# Nanobody mutations against a bacterial CXXX repeat peptide modification system protein

Target sequence: MNRKILATVTEEERDVVEELYERIYSLKSFIRLLSEKKLEPNEQNFLYKKILNDWYDTKKRYDYWWQNTVQKYNLSKNDIEKLYMDFGKMQIYPID

Starting nanobody (both chains are numbered sequentially): EVQLVESGGGLVQAGGSLRLSCVASGIITDGSLLAWYRQPPGNERDWVATIYKDWIDYADSVKGRFTVSRDNAKNTLYLQMNSLEPEDTATYYCWDFFRDIWGQGTLVTVSS

Backbone model:
């Protein structure tokens, strides 16, 4: 599968988006794990709300990172939802 | 790909009621985490209500007036909105957390 490299970002830029990406995934996994435990109802409500708020805030920062990066690297003609990052190589590439 | 489509919005007088629907093109189950958000004109999207398994919760501003429910057989999420006030005017969106997909929204306008 051929991959066109659209930009190479800085190490700092990669570190930020990688952390946000990993946190988004981890919070999804965490809420599923909590749903399998028998928690007291008030504790369950507190933890679910905290996880969802944290996920929502993290997702906003992740989306903002991509919006800024598309502007910085002149990628506005690409569909932002089809852009991906190779974290190891710090490279942005499109799918499709 | 799963899509969400909201309906049931419209113009209503203060004190009135509306029922919103959100139909998913894919299967929803008790394992789906589904929510309603709303975006008042010129403002950010605000959380309204969430349903996940036996957990249901509401924003303080709508508690006692709004009820979220779902019909898994119809792949549909509902929001019953009673005692509507002008401050409830917004575009209402449904959201599937695990799929991270949003509907296109349905406009609710509450006149004084």
């Amino acid at each position: 599968m051929n991959r066109k490299i659209l930009a190479t970002v800085t190490e700092e830029e990669r570190d930020v988006v990688e952390e946000l990406y990993e946190r988004i995934y981890s919070l999804k996994s965490f809420i599923r794990l909590l749903s399998e435990k028998k928690l007291e109802p008030n504790e369950q409500n507190f933890l679910y709300k905290k996880i969802l708020n944290d996920w929502y805030d993290t997702k906003k920062r992740y989306d903002y990172w991509w919006q800024n990066t598309v502007q910085k690297y002149n990628l506005s003609k690409n569909d932002i939802e089809k852009l991906y990052m190779d974290f190891g190589k710090m490279q942005i590439y499109p799918i499709d | 790909e799963v899509q969400l489509v909201e309906s049931g919005g419209g113009l209503v007088q203060a004190g009135g009621s509306l029922r919103l629907s959100c139909v998913a093109s894919g299967i929803i189950t008790d394992g789906s985490l589904l929510a309603w958000y709303r975006q008042p004109p010129g403002n950010e999207r605000d959380w309204v209500a969430t349903i996940y398994k036996d957990w249901i919760d509401y924003a303080d501003s709508v508690k006692g007036r709004f009820t979220v429910s779902r019909d898994n057989a119809k792949n549909t999420l509902y929001l019953q909105m009673n005692s509507l006030e002008p401050e409830d005017t917004a575009t209402y969106y449904c959201w599937d957390f695990f799929r991270d997909i949003w509907g296109q929204g349905t406009l609710v306008t509450v006149s004084s």

All structures and binding effects described here are computed, not measured.

## Trial 1: Tyr52Leu and Phe97Tyr

Q: How do Tyr52Leu in CDR2 and Phe97Tyr in CDR3 affect the template, the best design so far?

A: The variant is expected to be a much weaker binder. The binder's Leu52 still packs against target Tyr48 but loses tyrosine's packing and hydrogen bond with target Ser35, perhaps because it is shorter. Neighboring Lys53 also loses its bond to that serine. The binder's Tyr97 keeps phenylalanine's partners: target Lys28, Ile31, Leu52 and Trp55. The starting design remains the template.

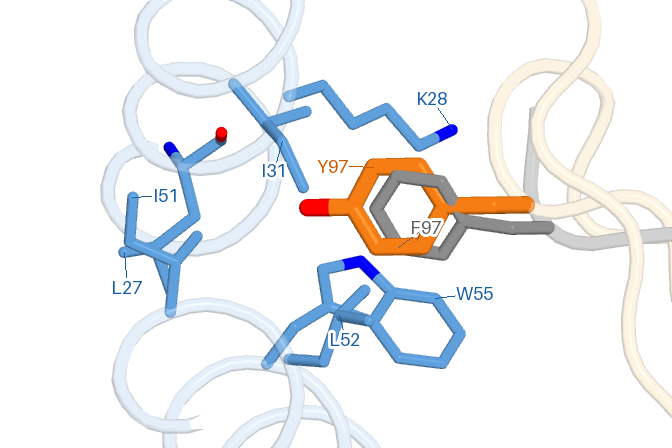
Phe97Tyr near target Lys28, Ile31, Leu52 and Trp55, with the old side chain gray, the new one orange and target residues blue. Only one of the repeated predictions is pictured each time, with dashes for its possible hydrogen bonds; the discussion ignores those that don't recur across predictions.

## Trial 2: Leu33Phe and Phe98Met

Q: What follows from Leu33Phe in CDR1 with Phe98Met in CDR3?

A: The pair underperforms in silico and is dropped. The binder's Phe33 touches target Ile31 and Leu52, as leucine does. Its Met98 retains the packing against target Ile31 and Arg32 and the backbone hydrogen bond to target Lys28. These unchanged contacts do not explain the decline.

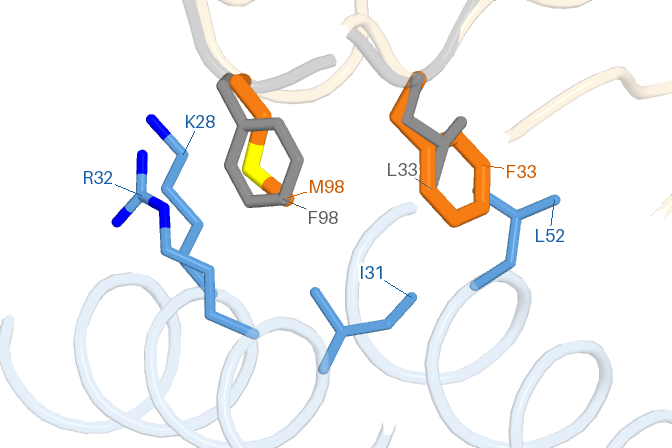
Leu33Phe and Phe98Met beside target Lys28, Ile31, Arg32 and Leu52.

## Trial 3: Thr50Ser and Phe97Tyr

Q: How does Thr50Ser in CDR2 fare with Phe97Tyr?

A: A weaker binder is expected, so the template stays. The nanobody shifts, and its position 50 goes from grazing target Leu52 to resting on target Phe30. Its Tyr97 moves to target Leu27, Phe30 and Ile51 and hydrogen-bonds to target Asp54. These gains apparently do not offset the lost hydrogen bonds to target Ser35 and Asn45 and salt bridge to target Lys60.

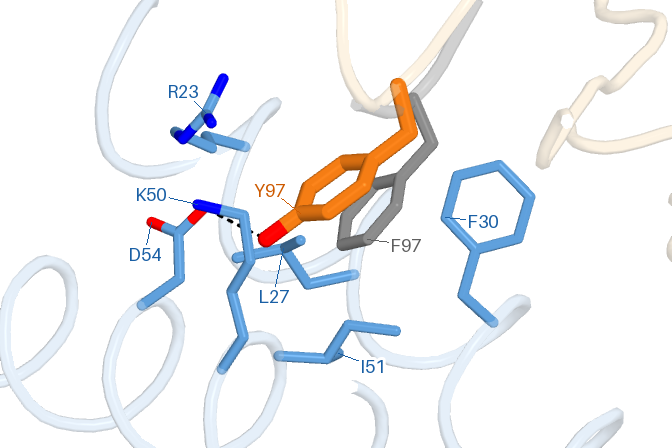
Phe97Tyr near target Leu27, Phe30, Ile51 and Asp54, with the old binder laid onto the new pose.

## Trial 4: Tyr52Phe and Asp57Ser

Q: What do Tyr52Phe and Asp57Ser do in CDR2?

A: Together they outperform the template in silico and are carried forward. The binder's Phe52 loses the hydrogen bond to target Ser35 but still packs against Ser35 and Tyr48, suggesting that the ring matters more than the hydroxyl. Binder position 57 trades a salt bridge with target Lys49 for a hydrogen bond to target Asn45. Exposed salt bridges compete with water and can be worth little. Either mutation could account for the gain.

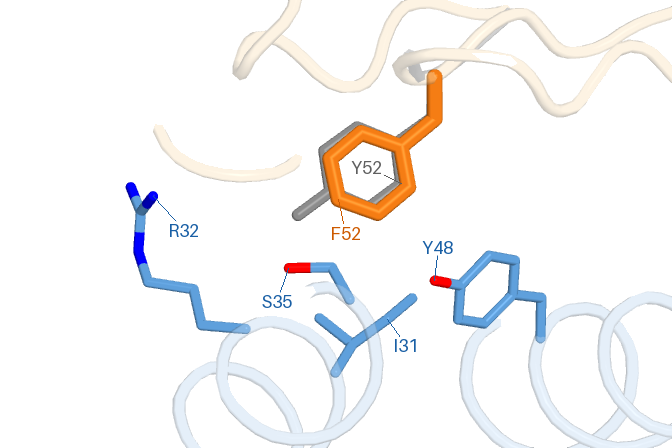
Tyr52Phe among target Ile31, Arg32, Ser35 and Tyr48.

## Trial 5: Gly31Ser and Tyr58Ile

Q: What is the effect of Gly31Ser in CDR1 and Tyr58Ile in CDR2?

A: The variant performs about the same in silico and is not kept. The binder's Gly31 only brushes target Arg32, and its Tyr58 only brushes target Lys49. Neither replacement makes a lasting contact. Such marginal positions may tolerate change, even though the binder's Ser57 loses its bond to target Asn45.

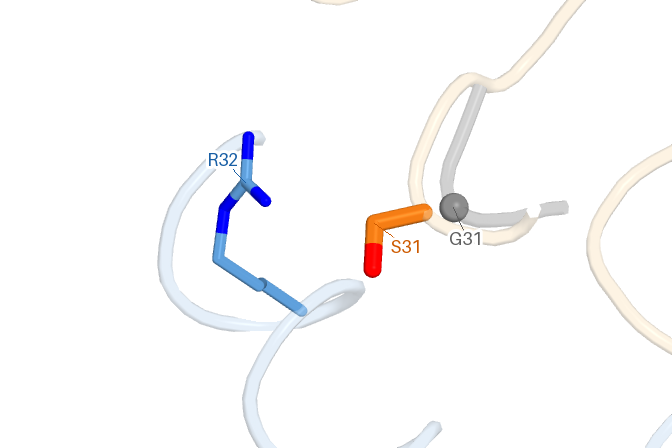
Gly31Ser near target Arg32.

## Trial 6: Phe97Gln and Phe98Val

Q: What happens with Phe97Gln and Phe98Val in CDR3?

A: This version underperforms badly in silico and is discarded. In the template, the adjacent rings cover target Lys28, Ile31, Arg32, Leu52 and Trp55. Polar glutamine and small valine probably cover this largely nonpolar surface poorly, but the variant cannot be placed reliably enough to show its contacts.

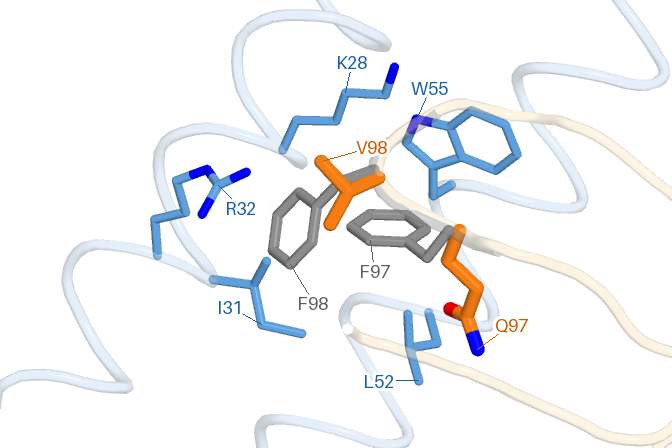
Phe97Gln and Phe98Val laid onto the earlier design's pose, near target Lys28, Ile31, Arg32, Leu52 and Trp55.

## Trial 7: Trp55Asn and Ile56Thr

Q: How does CDR2 respond to Trp55Asn and Ile56Thr?

A: The result is expected to be a stronger binder and becomes the template. The binder's Trp55 lies against target Asn45, Tyr48 and Leu52, hydrogen-bonding to Asn45. Its smaller replacement touches target Gln44 and hydrogen-bonds to target Tyr48 and the Ser35 backbone. The binder's Thr56 adds a backbone bond to target Gln44, where isoleucine has no stable contact.

Elsewhere, the binder's Tyr37 bonds to target Asn53 and its Thr50 meets target Tyr48, while its Phe98 loses the backbone bond to target Lys28. Less bulk may let the nanobody seat better, though neither mutation is tested alone.

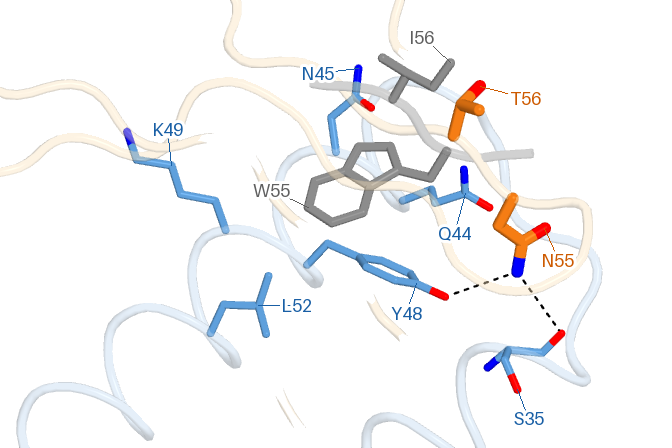
Trp55Asn and Ile56Thr among target Ser35, Gln44, Asn45, Tyr48, Lys49 and Leu52.

## Trial 8: Asn55Trp and Ser57Asp

Q: What do Asn55Trp and Ser57Asp, both starting residues, do in this template?

A: They underperform in silico and are dropped. The binder's Trp55 gives up asparagine's hydrogen bonds and returns to target Asn45, Tyr48, Lys49 and Leu52. Its Asp57 regains the salt bridge to target Lys49 in place of serine's packing against target Asn45 and Tyr48. The nanobody shifts and loses its bond to target Asn53, so the restored contacts may come at the cost of overall fit.

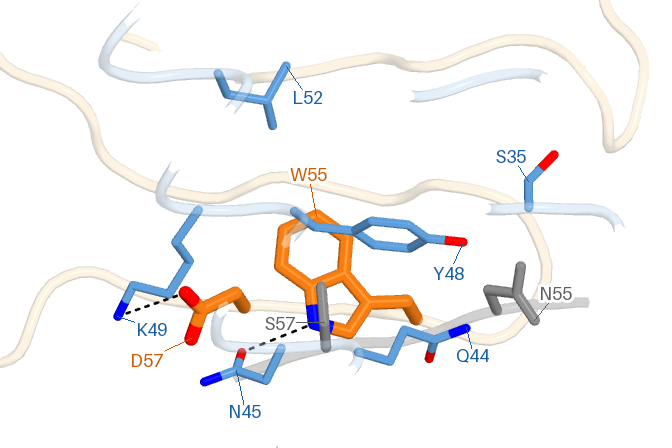
Asn55Trp and Ser57Asp near target Gln44, Asn45, Tyr48 and Lys49.

## Trial 9: Ser57Pro and Tyr58Ile

Q: Where do Ser57Pro and Tyr58Ile in CDR2 lead?

A: They give an expected stronger binder, which is the new template. The binder's Pro57 keeps serine's packing against target Asn45 and Tyr48 and adds target Gln44. Its Ile58 preserves a backbone hydrogen bond to target Asn45, which needs no particular side chain. Its Asn55 now bonds to target Gln44 instead of Ser35, and its Thr56 loses the Gln44 bond. Proline's compact ring may fit the helix surface while stiffening the binder, although isoleucine could also contribute.

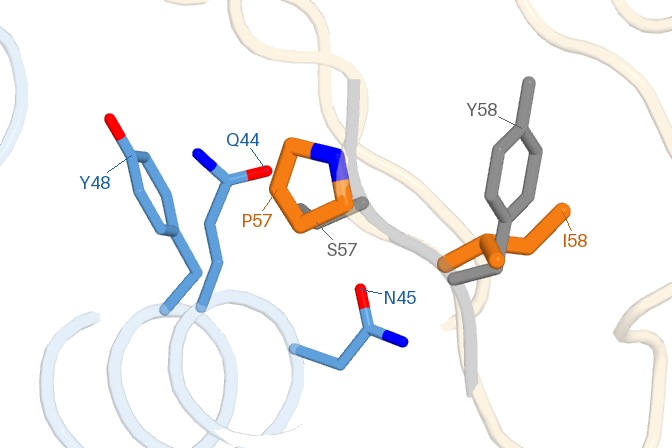
Ser57Pro and Tyr58Ile beside target Gln44, Asn45 and Tyr48.

## Trial 10: Pro57Met and Phe97Thr

Q: How do Pro57Met in CDR2 and Phe97Thr in CDR3 compare with the template?

A: They underperform it by a wide margin in silico and are rejected. Flexible methionine replaces the proline against target Gln44, Asn45 and Tyr48, and small threonine replaces the ring against target Lys28, Leu52 and Trp55. No dependable binding arrangement emerges, possibly because both patches are disturbed.

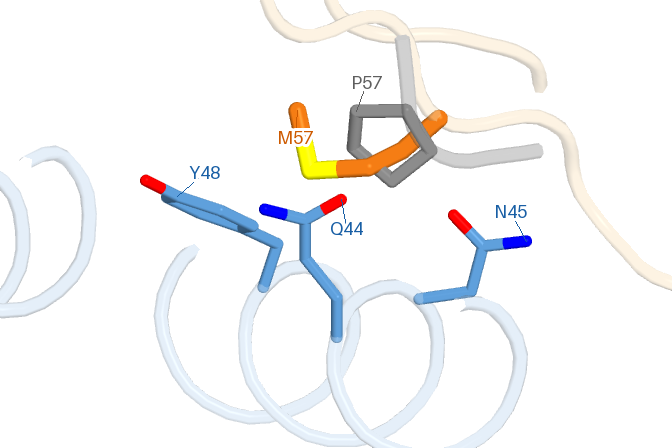
Pro57Met near target Gln44, Asn45 and Tyr48.

## Trial 11: Phe52Leu and Pro57Asp

Q: What comes of Phe52Leu and Pro57Asp in CDR2?

A: A much weaker binder is expected, and the template stands. Both original residues rest on target Tyr48, with the binder's Phe52 also reaching target Ser35. The variant's position is uncertain, but a shorter side chain and a charged one plausibly undo the packing around that tyrosine.

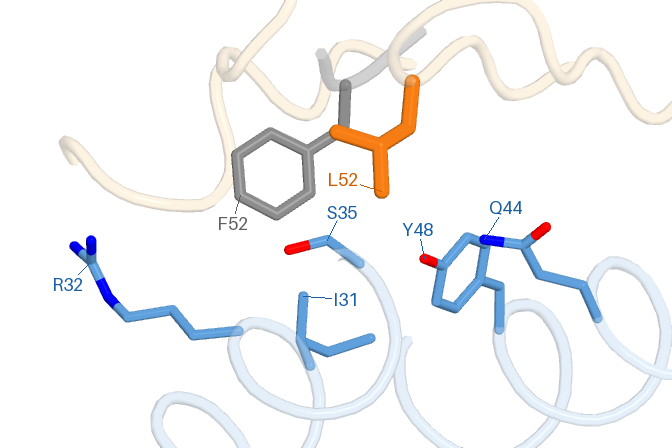
Phe52Leu near target Ser35, Gln44 and Tyr48.

## Trial 12: Phe97Tyr and Phe98Trp

Q: How do Phe97Tyr and Phe98Trp affect CDR3?

A: This pair underperforms in silico and is not retained. The binder's Tyr97 still meets target Lys28, Leu52 and Trp55. Its Trp98 keeps target Lys28 and Arg32 but loses Ile31, and its Trp47 leaves target Asn45. The larger, more polar rings may fit less snugly than phenylalanine.

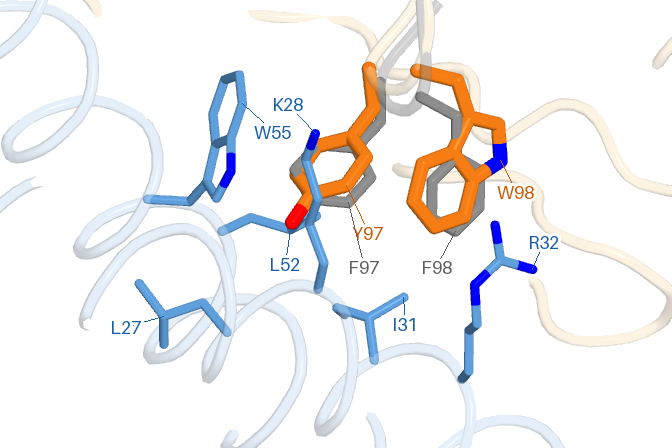
Phe97Tyr and Phe98Trp among target Lys28, Ile31, Arg32, Leu52 and Trp55.

## Trial 13: Lys53Arg and Trp95Glu

Q: What do Lys53Arg in CDR2 and Trp95Glu in CDR3 bring?

A: The variant is expected to be a far weaker binder and is set aside. The binder's Arg53 keeps lysine's hydrogen bond to target Ser35, though not its packing. The binder's Trp95 lies against target Leu52 and Trp55, whereas Glu95 scarcely reaches the latter. The bond to target Asn53 also disappears. Replacing a broad ring with a charge beside nonpolar residues is the likelier cause.

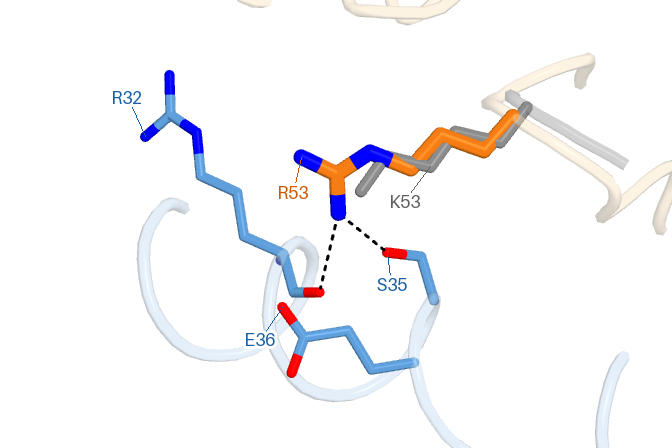
Lys53Arg near target Arg32, Ser35 and Glu36.

## Trial 14: Asn55Leu and Phe97Leu

Q: How does the design fare with Asn55Leu in CDR2 and Phe97Leu in CDR3?

A: In silico it underperforms severely, leaving the template unchanged. The binder's Leu55 touches target Ser35 and Gln44, but its side chain cannot make asparagine's hydrogen bonds to target Gln44 and Tyr48. Its Leu97 keeps target Leu52 and Trp55 but loses Lys28, and its Phe52 leaves target Tyr48. Nonpolar character alone seems insufficient for this pair.

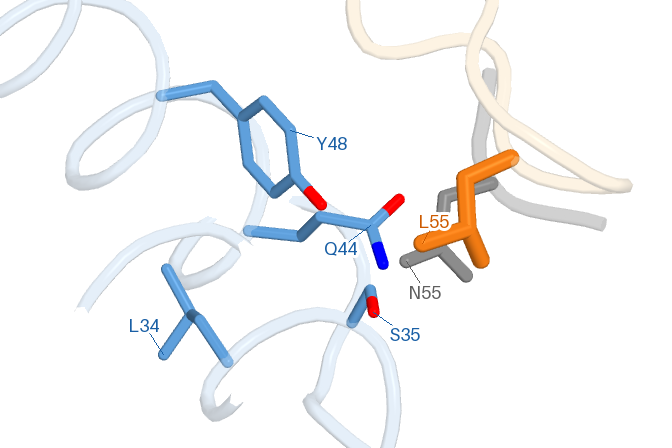
Asn55Leu near target Leu34, Ser35, Gln44 and Tyr48.

## Trial 15: Lys53Glu and Phe97Met

Q: What results from Lys53Glu in CDR2 and Phe97Met in CDR3?

A: Expected to be a weaker binder, this variant is dropped. The binder's Glu53 loses lysine's hydrogen bond and hardly contacts target Ser35. Its Met97 keeps phenylalanine's partners and adds target Ile31, while its Asp100 comes near the like-charged target Asp63. The lost bond, charge repulsion or missing ring could each contribute.

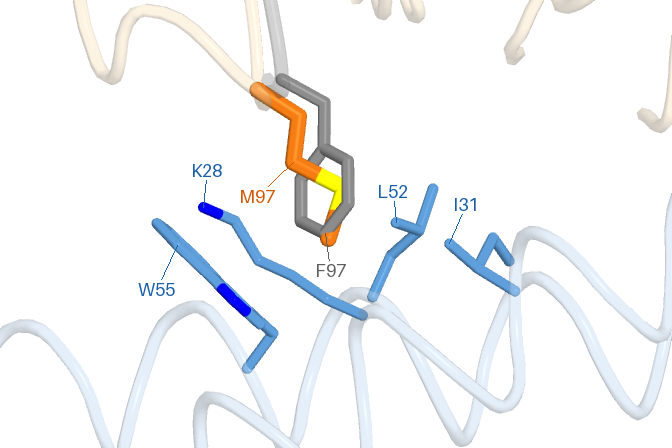
Phe97Met among target Lys28, Ile31, Leu52 and Trp55.

## Trial 16: Pro57Met and Ile58Gln

Q: What is the effect of Pro57Met and Ile58Gln in CDR2?

A: They are expected to make a much weaker binder and are not kept. The template packs this segment against target Gln44, Asn45 and Tyr48, with a backbone bond to Asn45. Longer, more flexible side chains may unsettle that fit, but the modelled complex is too uncertain to tell.

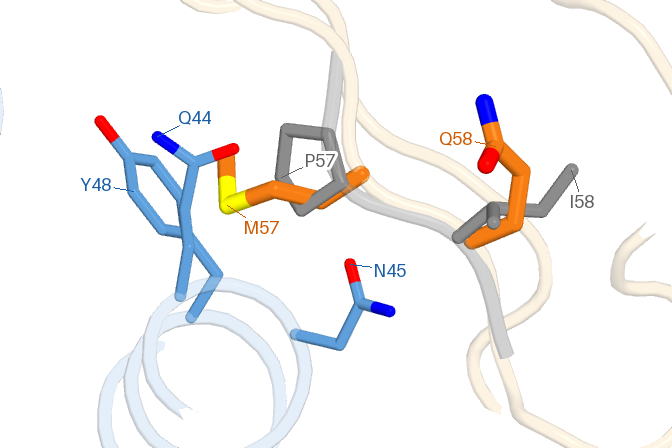
Pro57Met and Ile58Gln laid onto the earlier design's pose, beside target Gln44, Asn45 and Tyr48.

## Trial 17: Thr56Ile and Pro57Asp

Q: What happens with Thr56Ile and Pro57Asp in CDR2?

A: The pair underperforms sharply in silico, so the template stays. Binder position 56 loses its faint contact with target Gln44. The binder's Asp57 trades proline's packing for a hydrogen bond to target Tyr48 and a salt bridge to target Lys49. As in trial 8, the nanobody shifts and loses contacts with target Ile31, Asn45 and Asn53, suggesting that this salt bridge goes with a poorer overall fit.

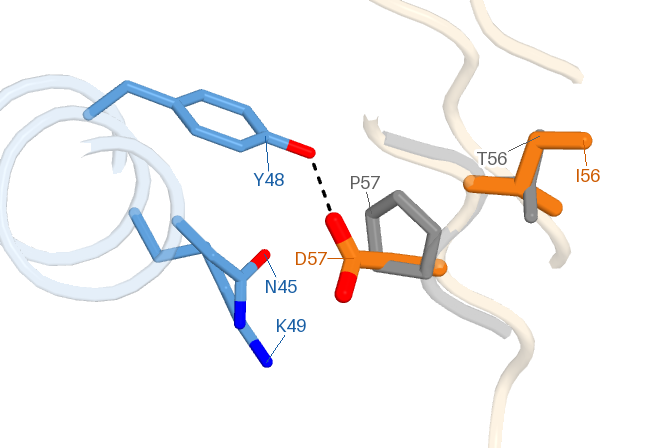
Thr56Ile and Pro57Asp near target Asn45, Tyr48 and Lys49, with the old binder laid onto the new pose.

## The resulting design

The best design comes from trial 9 and carries Tyr52Phe, Trp55Asn, Ile56Thr, Asp57Pro and Tyr58Ile, all in CDR2. It far outperforms the starting nanobody in silico, and its interface is predicted with confidence.

Final sequence: EVQLVESGGGLVQAGGSLRLSCVASGIITDGSLLAWYRQPPGNERDWVATIFKDNTPIADSVKGRFTVSRDNAKNTLYLQMNSLEPEDTATYYCWDFFRDIWGQGTLVTVSS

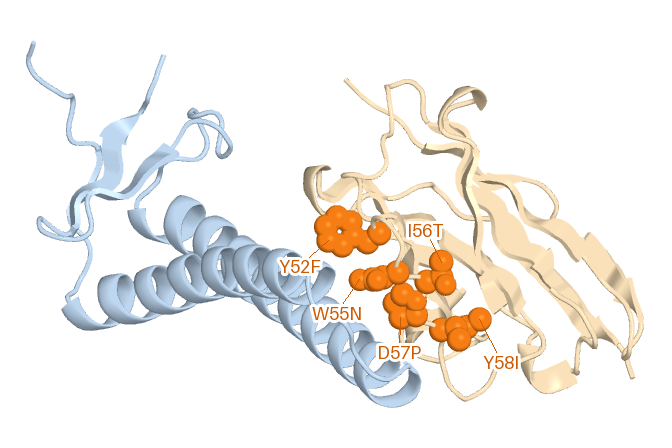
The whole final complex, with the target pale blue, the binder pale orange and side chains that differ from the start as orange spheres.

## What this target wants from a binder

The predictions favor nonpolar cover over the helical patch formed by target Lys28, Ile31, Arg32, Leu52 and Trp55, supplied by the binder's Leu33, Trp95, Phe97 and Phe98. Every variant that replaces Phe97 underperforms in silico, even with tyrosine. At the edges, the binder's Asp100 pairs with target Lys59 and its Tyr37 bonds to target Asn53.

Around target Ser35, Gln44, Asn45 and Tyr48, the predictions favor an aromatic ring at binder position 52, lysine at 53, a small hydrogen-bonding side chain at 55 and compact proline at 57. Position 58 contacts the target through its backbone.

They disfavor leucine at binder position 52, bulky or nonpolar residues at 55, a charge at 95, and methionine or aspartate at 57, despite aspartate's salt bridge to target Lys49. Because every trial pairs mutations, these single-position preferences remain inferences.